Client: The target is a NUDIX domain-containing protein from Bacillaceae.

Target sequence: MGYCEDIREMIGDSPLIIVRPSVAIINYKEEIFLSQNVDGIWTIPGGTLQLNESVEECITRIVFENIGINIKALKLFGVYSGQELINRVDERYHTVAIGYLCTEYEGEITPESNQGIEAGFFRFNQ

Starting nanobody sequence: QVQLVESGGGLVQAGGSLRLSCAASGITFPELFMGWYRQAPGKERELVAGILVPLEKTYYADSVKGRFTISRDNAKNTVYLQMNSLKPEDTAVYYCAAYVVVFYPLVYWGQGTQVTVSS

Co-folded model of the target and the binder:
Amino acid sequence: MGYCEDIREMIGDSPLIIVRPSVAIINYKEEIFLSQNVDGIWTIPGGTLQLNESVEECITRIVFENIGINIKALKLFGVYSGQELINRVDERYHTVAIGYLCTEYEGEITPESNQGIEAGFFRFNQ
Amino acid sequence: QVQLVESGGGLVQAGGSLRLSCAASGITFPELFMGWYRQAPGKERELVAGILVPLEKTYYADSVKGRFTISRDNAKNTVYLQMNSLKPEDTAVYYCAAYVVVFYPLVYWGQGTQVTVSS
């Protein structure tokens, strides 16, 4: 049971601010890695920050667990917290997104190895 | 409101030079990637040159390496494409694009500027 689930039990449907580290993984072809979330939206990899980990540790853990690659370097590129970030599907959350860039990693991804989650590299103009 | 405004296109003879400019305004989030794309009649739009902004890392299509140079002026939020030794094959509409990534990529496009290289 995670931190956000514990807090949700305590506050019910009241709004909760969460921190979501995420990473734009760009391969040698200048394509960006996207995966399809449960709502059918294609997003960069990321997840909700848990207690006792840094944002970089969160990203490294999630990418390895869900995608199977080892991140070798991260570069912060932005922090996003404006009104446009409120999740219209679940308005109980206000997300602070912390975006990192990764161009150095080891391992390879196939769609079949993503545990049934659709994912792949896309050209920026797609 | 985001706007990308290209300028600097035109007609030039083979072997000549042009410098394209793209002034970006209204972007409230840091750009991840800025680039120049081109589309010739009957062809797909292709990336010509780009800058991965956080690392200031540049990319060039093989067809333009050594002839084209992309650069960025952070103070003006303007991207340039210096095009030297132009060939008829470089004839296309050139588009500036800016990528911002929050949950998913958002791409902003300019209206395009025509570059025509005569023999």
């Amino acid at each position: 049971m995670g931190y956000c689930e514990d807090i949700r039990e305590m506050i019910g449907d009241s709004p909760l601010i969460i921190v979501r580290p995420s990473v734009a993984i760009i391969n040698y072809k200048e394509e960006i890695f996207l995966s399809q979330n449960v709502d059918g939206i294609w997003t960069i990899p990321g997840g909700t920050l848990q207690l006792n980990e840094s944002v970089e540790e969160c990203i490294t853990r999630i990418v390895f667990e869900n995608i199977g690659i080892n991140i070798k370097a991260l570069k912060l590129f932005g922090v996003y917290s404006g009104q446009e970030l409120i999740n219209r599907v679940d308005e109980r959350y206000h997300t602070v997104a912390i975006g990192y860039l990764c161009t150095e990693y080891e391992g390879e991804i196939t769609p079949e190895s993503n545990q049934g989650i659709e994912a792949g590299f896309f050209r920026f103009n797609q | 409101q985001v706007q990308l405004v290209e300028s600097g296109g035109g007609l030039v003879q083979a072997g000549g030079s042009l410098r394209l400019s793209c002034a970006a305004s209204g972007i409230t989030f840091p750009e991840l990637f800025m680039g120049w794309y081109r589309q010739a009649p009957g062809k797909e739009r292709e990336l010509v040159a780009g800058i991965l902004v956080p690392l200031e890392k540049t990319y060039y299509a093989d067809s333009v390496k050594g002839r084209f140079t992309i650069s960025r002026d952070n103070a003006k939020n303007t991207v340039y494409l210096q095009m030297n030794s132009l060939k008829p094959e470089d004839t296309a509409v050139y588009y500036c694009a800016a990528y911002v990534v929050v949950f998913y990529p958002l791409v902003y496009w300019g209206q395009g500027t025509q570059v025509t290289v005569s023999s």

Consultant: All structures and binding outcomes here are computed predictions, with no experiment behind them.

Client: Numbering each chain sequentially, is the nanobody with L to M at position 52 and Y to G at position 99 a gain or a loss for binding?

Consultant: A large predicted loss, so the starting design remains the current lead. There, binder L52 in CDR2 rests against target I26 and L101, while binder Y99 in CDR3 touches target F124 and hydrogen-bonds to the backbone of F124 and N125. The variant cannot be placed reliably. Losing the aromatic ring is a plausible cause, though methionine may contribute.

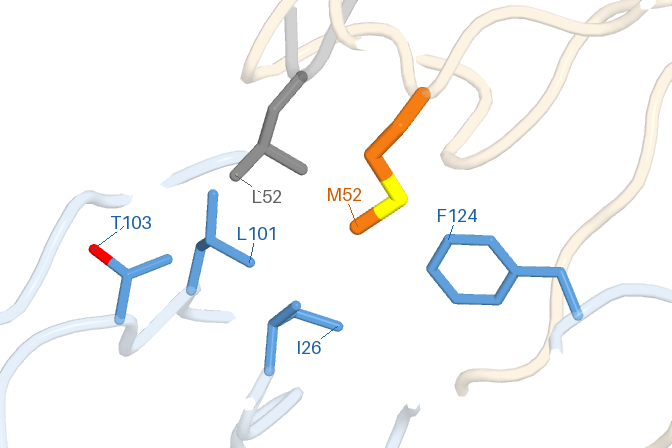
L to M at position 52, with the old side chain gray, the new one orange, and target I26, L101, T103 and F124 blue. Only one of the repeated predictions is pictured each time, with dashes for its possible hydrogen bonds; the text counts only contacts that most of the models share.

Client: Does L to Y at position 55, with F to W at position 103, improve or worsen binding?

Consultant: It worsens predicted binding. Binder Y55 keeps target L101 and T103 and adds K75. Binder W103 keeps target R20, T95 and the backbone hydrogen bond with I44, but trades L85 for A97. The larger rings may fit less comfortably, although the contacts show no clear cause.

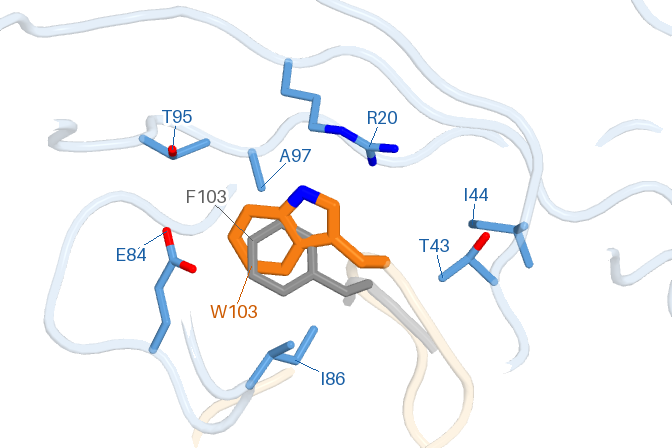
F to W at position 103, near target R20, I44, T95 and A97.

Client: Evaluate the effect on affinity of P to T at position 30 and L to I at position 52.

Consultant: Predicted affinity decreases. In the current lead, binder P30 in CDR1 touches target Y80, and binder L52 meets target I26 and L101. The variant has no dependable binding geometry. Both new side chains branch close to the backbone, which might alter the loops.

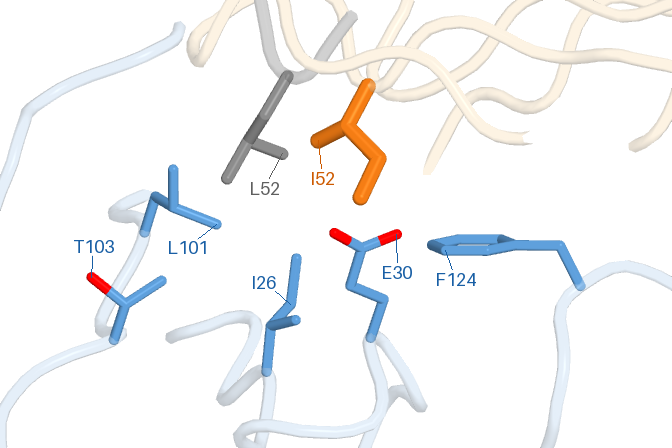
L to I at position 52, near target I26, L101 and F124.

Client: Would P to F at position 30 and Y to F at position 99 make a stronger or a weaker candidate?

Consultant: Neither; it is predicted to be equivalent, and the current lead stays. Binder F30 contacts target F77 and G78 instead of Y80. Binder F99 loses the hydrogen bonds but keeps target F124 and adds I32, suggesting that the ring matters more than its hydroxyl.

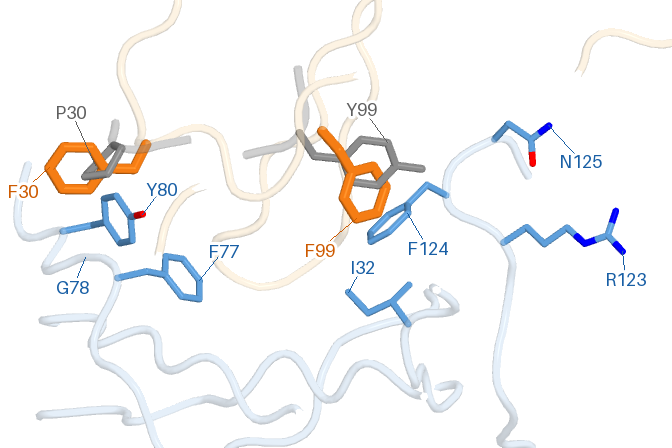
Y to F at position 99 and P to F at position 30, near target I32, F77, G78 and F124.

Client: Do F to I at position 33 and V to R at position 102 give the target a stronger partner than the current lead?

Consultant: No, a much weaker one is predicted. Binder F33 lies against target F124, and binder V102 against target Y80, but the variant finds no convincing placement. Arginine may be too long and too charged for the site that valine fills, though the lost ring could also matter.

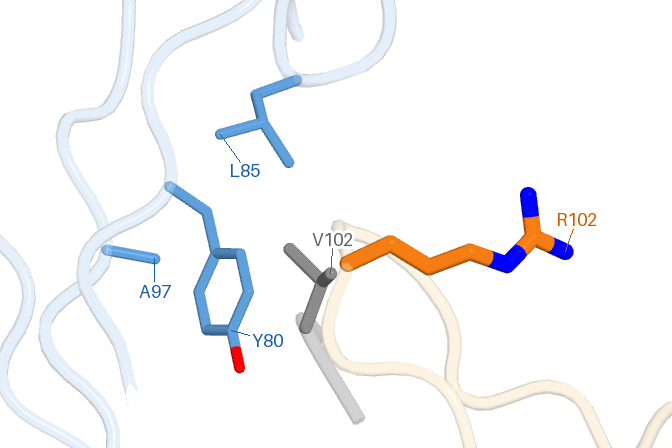
V to R at position 102, overlaid on the earlier design's pose, near target Y80, L85 and A97.

Client: Are F to R at position 33 and K to R at position 57 expected to increase affinity?

Consultant: Yes, an increase is expected, and both substitutions enter the current lead. Binder R33 still touches target F124. Where binder K57 has no steady contact, R57 forms a salt bridge with target E30 and touches T103. Pairing with that acidic side chain plausibly helps, but neither substitution is tested alone.

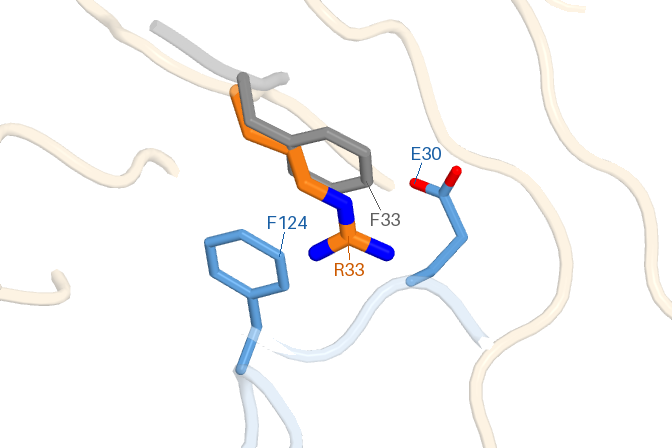
F to R at position 33, near target E30 and F124.

Client: Is P to F at position 54, with Y to R at position 59, a gain or a loss?

Consultant: A large loss, by the prediction. Binder P54 touches target F77 and L101, whereas F54 keeps only F77. Binder L52 also loses target L101, although binder L32 picks it up. Binder R59 retains tyrosine's contact with target E30, and also touches K29 and hydrogen-bonds to its backbone. Disturbed hydrophobic packing may outweigh that new bond.

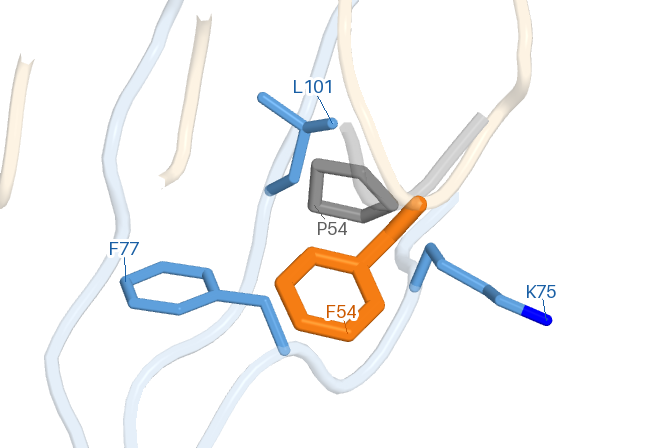
P to F at position 54, near target K75, F77 and L101.

Client: Do P to L at position 54 and R to K at position 57 improve or worsen binding?

Consultant: They worsen predicted binding sharply. No trustworthy complex emerges to preserve binder P54's fit against target F77 and L101, or binder R57's salt bridge with target E30. Since the starting design docks with lysine at 57, suspicion falls on losing proline, whose compact ring may hold CDR2 in shape.

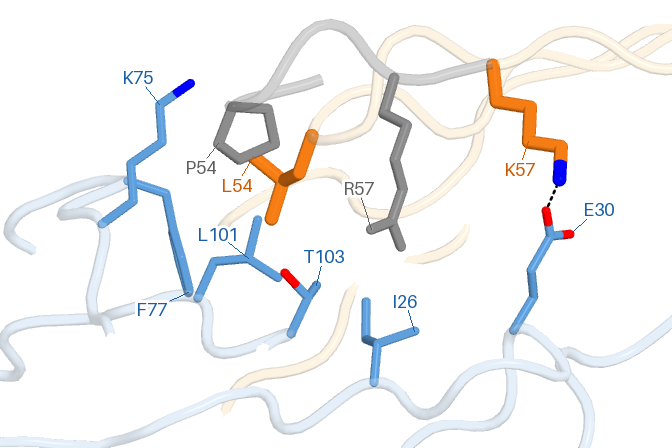
P to L at position 54 and R to K at position 57, near target E30, F77, L101 and T103.

Client: Evaluate L to M at position 32 together with Y to K at position 99.

Consultant: Computed affinity falls steeply. In the current lead, binder L32 meets target F77, and binder Y99 lies against target F124 and hydrogen-bonds to its backbone. The variant's position is uncertain. A flexible, charged lysine is probably a poor replacement for a flat ring.

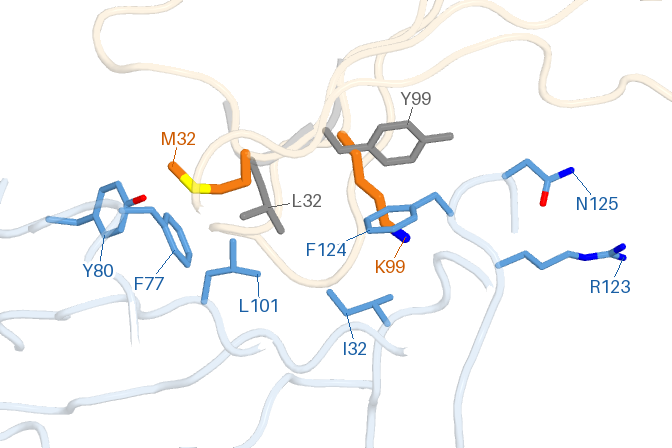
L to M at position 32 and Y to K at position 99, overlaid on the earlier pose, near target F77, L101 and F124.

Client: Would L to A at position 32 and Y to R at position 99 make a stronger or a weaker candidate?

Consultant: Far weaker, the prediction says, again without a reliable complex. Alanine may be too short to reach target F77 as leucine does, and arginine puts a charge where tyrosine's ring meets target F124. Either could be responsible.

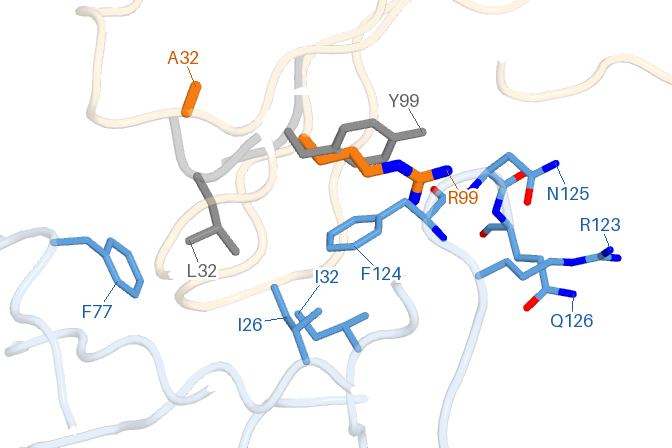
L to A at position 32 and Y to R at position 99, overlaid on the earlier pose, near target F77, F124 and N125.

Client: Do Y to P at position 99 and Y to I at position 104 give the target a stronger partner?

Consultant: No, a far weaker one is expected. These CDR3 tyrosines contact target F124 and T43 respectively, and without them no clear binding mode appears. Proline both removes an aromatic surface and restricts the backbone, so it may distort the loop, though isoleucine's share is unknown.

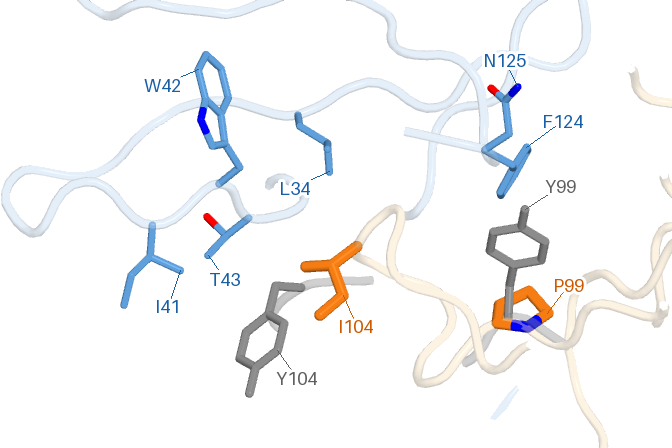
Y to I at position 104 and Y to P at position 99, overlaid on the earlier pose, near target I41, T43 and F124.

Client: Are F to V at position 29 and F to L at position 103 expected to increase affinity?

Consultant: No, little change is expected, so neither is kept. Binder V29 retains target Y80 but loses E84. Binder L103 gives up target R20, T95 and A97, yet keeps L85 and the hydrogen bond with I44. That bond joins backbone to backbone, which may explain why a smaller side chain suffices.

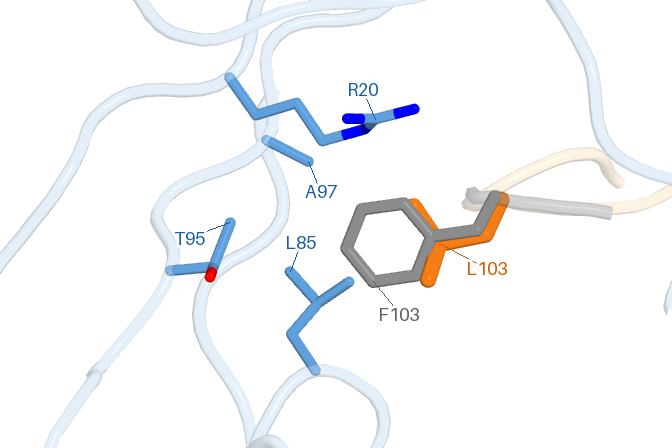
F to L at position 103, near target R20, L85, T95 and A97.

Client: Is F to Y at position 29, with L to R at position 32, a gain or a loss?

Consultant: A heavy predicted loss. Binder F29 touches target Y80 and E84, and binder L32 touches target F77, while the variant's placement is too doubtful to assign contacts. Burying arginine's charge at a hydrophobic site seems the likelier problem, but the added hydroxyl cannot be cleared.

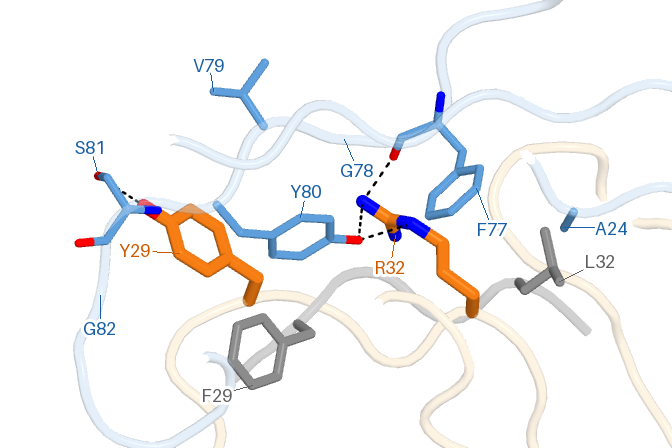
F to Y at position 29 and L to R at position 32, near target F77, G78 and Y80.

Client: Do F to Y at position 103 and Y to Q at position 104 improve or worsen binding?

Consultant: Neither; the prediction looks neutral, and the current lead stands. Binder Y103 keeps target R20 and the I44 backbone bond, exchanging L85, T95 and A97 for T43. Binder Q104 touches target I41 instead of T43. This stretch of CDR3 appears to accept alternative packing.

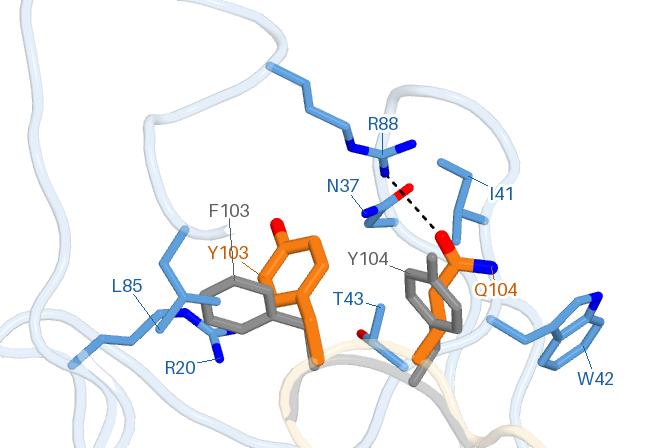
F to Y at position 103 and Y to Q at position 104, near target R20, I41, T43 and L85.

Client: Evaluate the effect of P to K at position 30 and Y to F at position 99.

Consultant: Predicted affinity increases, and both are carried forward. Binder K30 only grazes target F77 and Y80, whereas proline sits against Y80. Binder F99 stays on target F124 without the hydrogen bond. The contacts do not explain the gain, though shedding a partly buried hydroxyl could help.

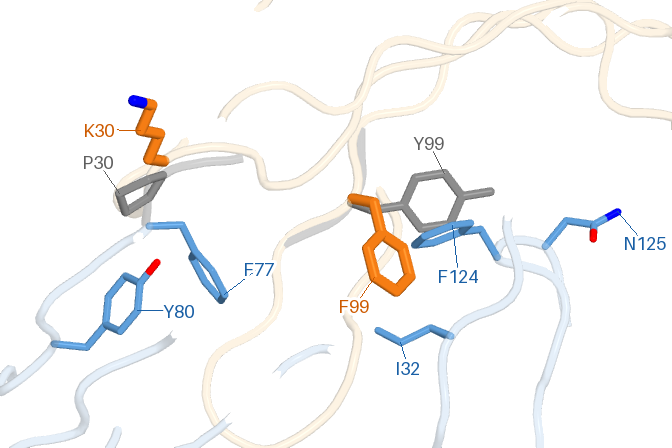
Y to F at position 99 and P to K at position 30, near target F77, Y80 and F124.

Client: Would F to M at position 29 and E to I at position 31 make a stronger or a weaker candidate?

Consultant: Stronger, as modelled, and it becomes the current lead. Binder M29 keeps target Y80 and drops E84, while binder position 31 has no persistent contact before or after. Removing a negative charge or changing CDR1's shape might help, but the contacts leave the cause open.

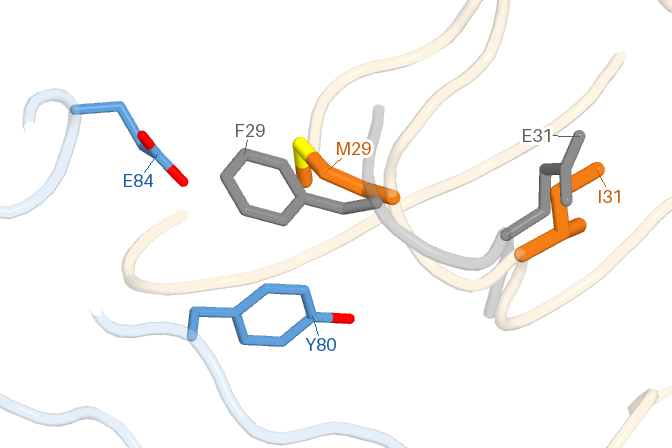
F to M at position 29 and E to I at position 31, near target Y80 and E84.

Client: Do M to F at position 29 and F to Y at position 99 give the target a stronger partner than the current lead?

Consultant: No, a weaker one is predicted. Binder F29 regains target E84 alongside Y80. Binder Y99 touches target F124, as phenylalanine does, but its earlier hydrogen bond does not return. A hydroxyl that sheds water without finding a partner could be a cost.

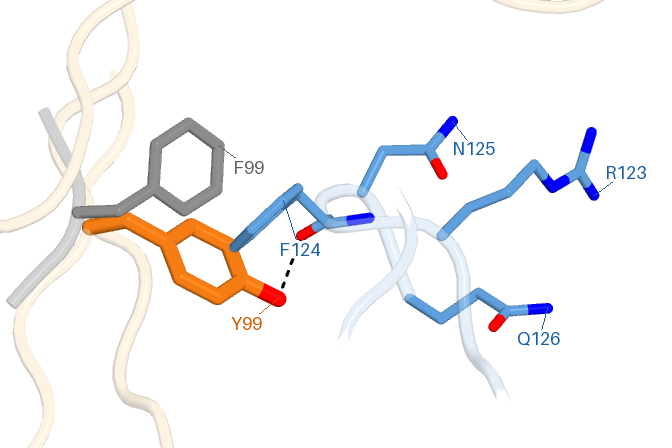
F to Y at position 99, near target R123, F124, N125 and Q126.

Client: Are M to F at position 29 and V to A at position 107 expected to increase affinity?

Consultant: No, essentially no change is expected, and neither is adopted. Binder F29 again adds target E84, and neither residue at binder position 107 steadily touches the target. Elsewhere, binder L32 gains target F124, while binder V101 and F103 lose target F77 and T95 respectively. Tolerance of F29 here points toward tyrosine at 99 as the previous design's problem, without proving it.

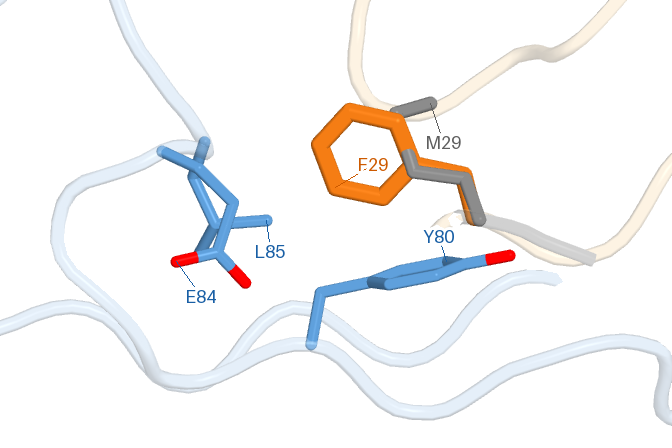
M to F at position 29, near target Y80, E84 and L85.

Client: Which design is best overall?

Consultant: The current lead, which has a confidently modelled interface and is predicted to bind far better than the start. It carries F to M at position 29, P to K at position 30, E to I at position 31, F to R at position 33, K to R at position 57 and Y to F at position 99.

Final sequence: QVQLVESGGGLVQAGGSLRLSCAASGITMKILRMGWYRQAPGKERELVAGILVPLERTYYADSVKGRFTISRDNAKNTVYLQMNSLKPEDTAVYYCAAFVVVFYPLVYWGQGTQVTVSS

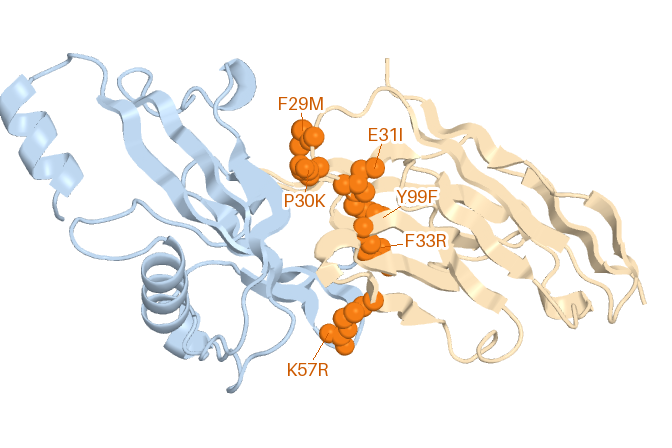
The whole final complex, with the target pale blue, the binder pale orange, and side chains that differ from the start as orange spheres.

Client: What does this target want from a binder?

Consultant: The predictions favor hydrophobic cover for target I26, F77 and L101, supplied by binder L32, L52, P54 and L55, with binder M29 and V102 against target Y80. They favor an aromatic ring at binder position 99 against target F124, preferably phenylalanine in the later designs. They also favor arginine near target E30: binder R57 makes the salt bridge when introduced, and R33 makes it in the final complex. Binder position 103 holds its backbone bond with target I44 through several bulky side chains, though no variant there beats the design with phenylalanine.

Because the substitutions come in pairs, individual blame remains an inference. Still, the predictions argue against losing the aromatic ring at binder position 99, replacing P54 or L52, or putting a charge at positions 32 or 102.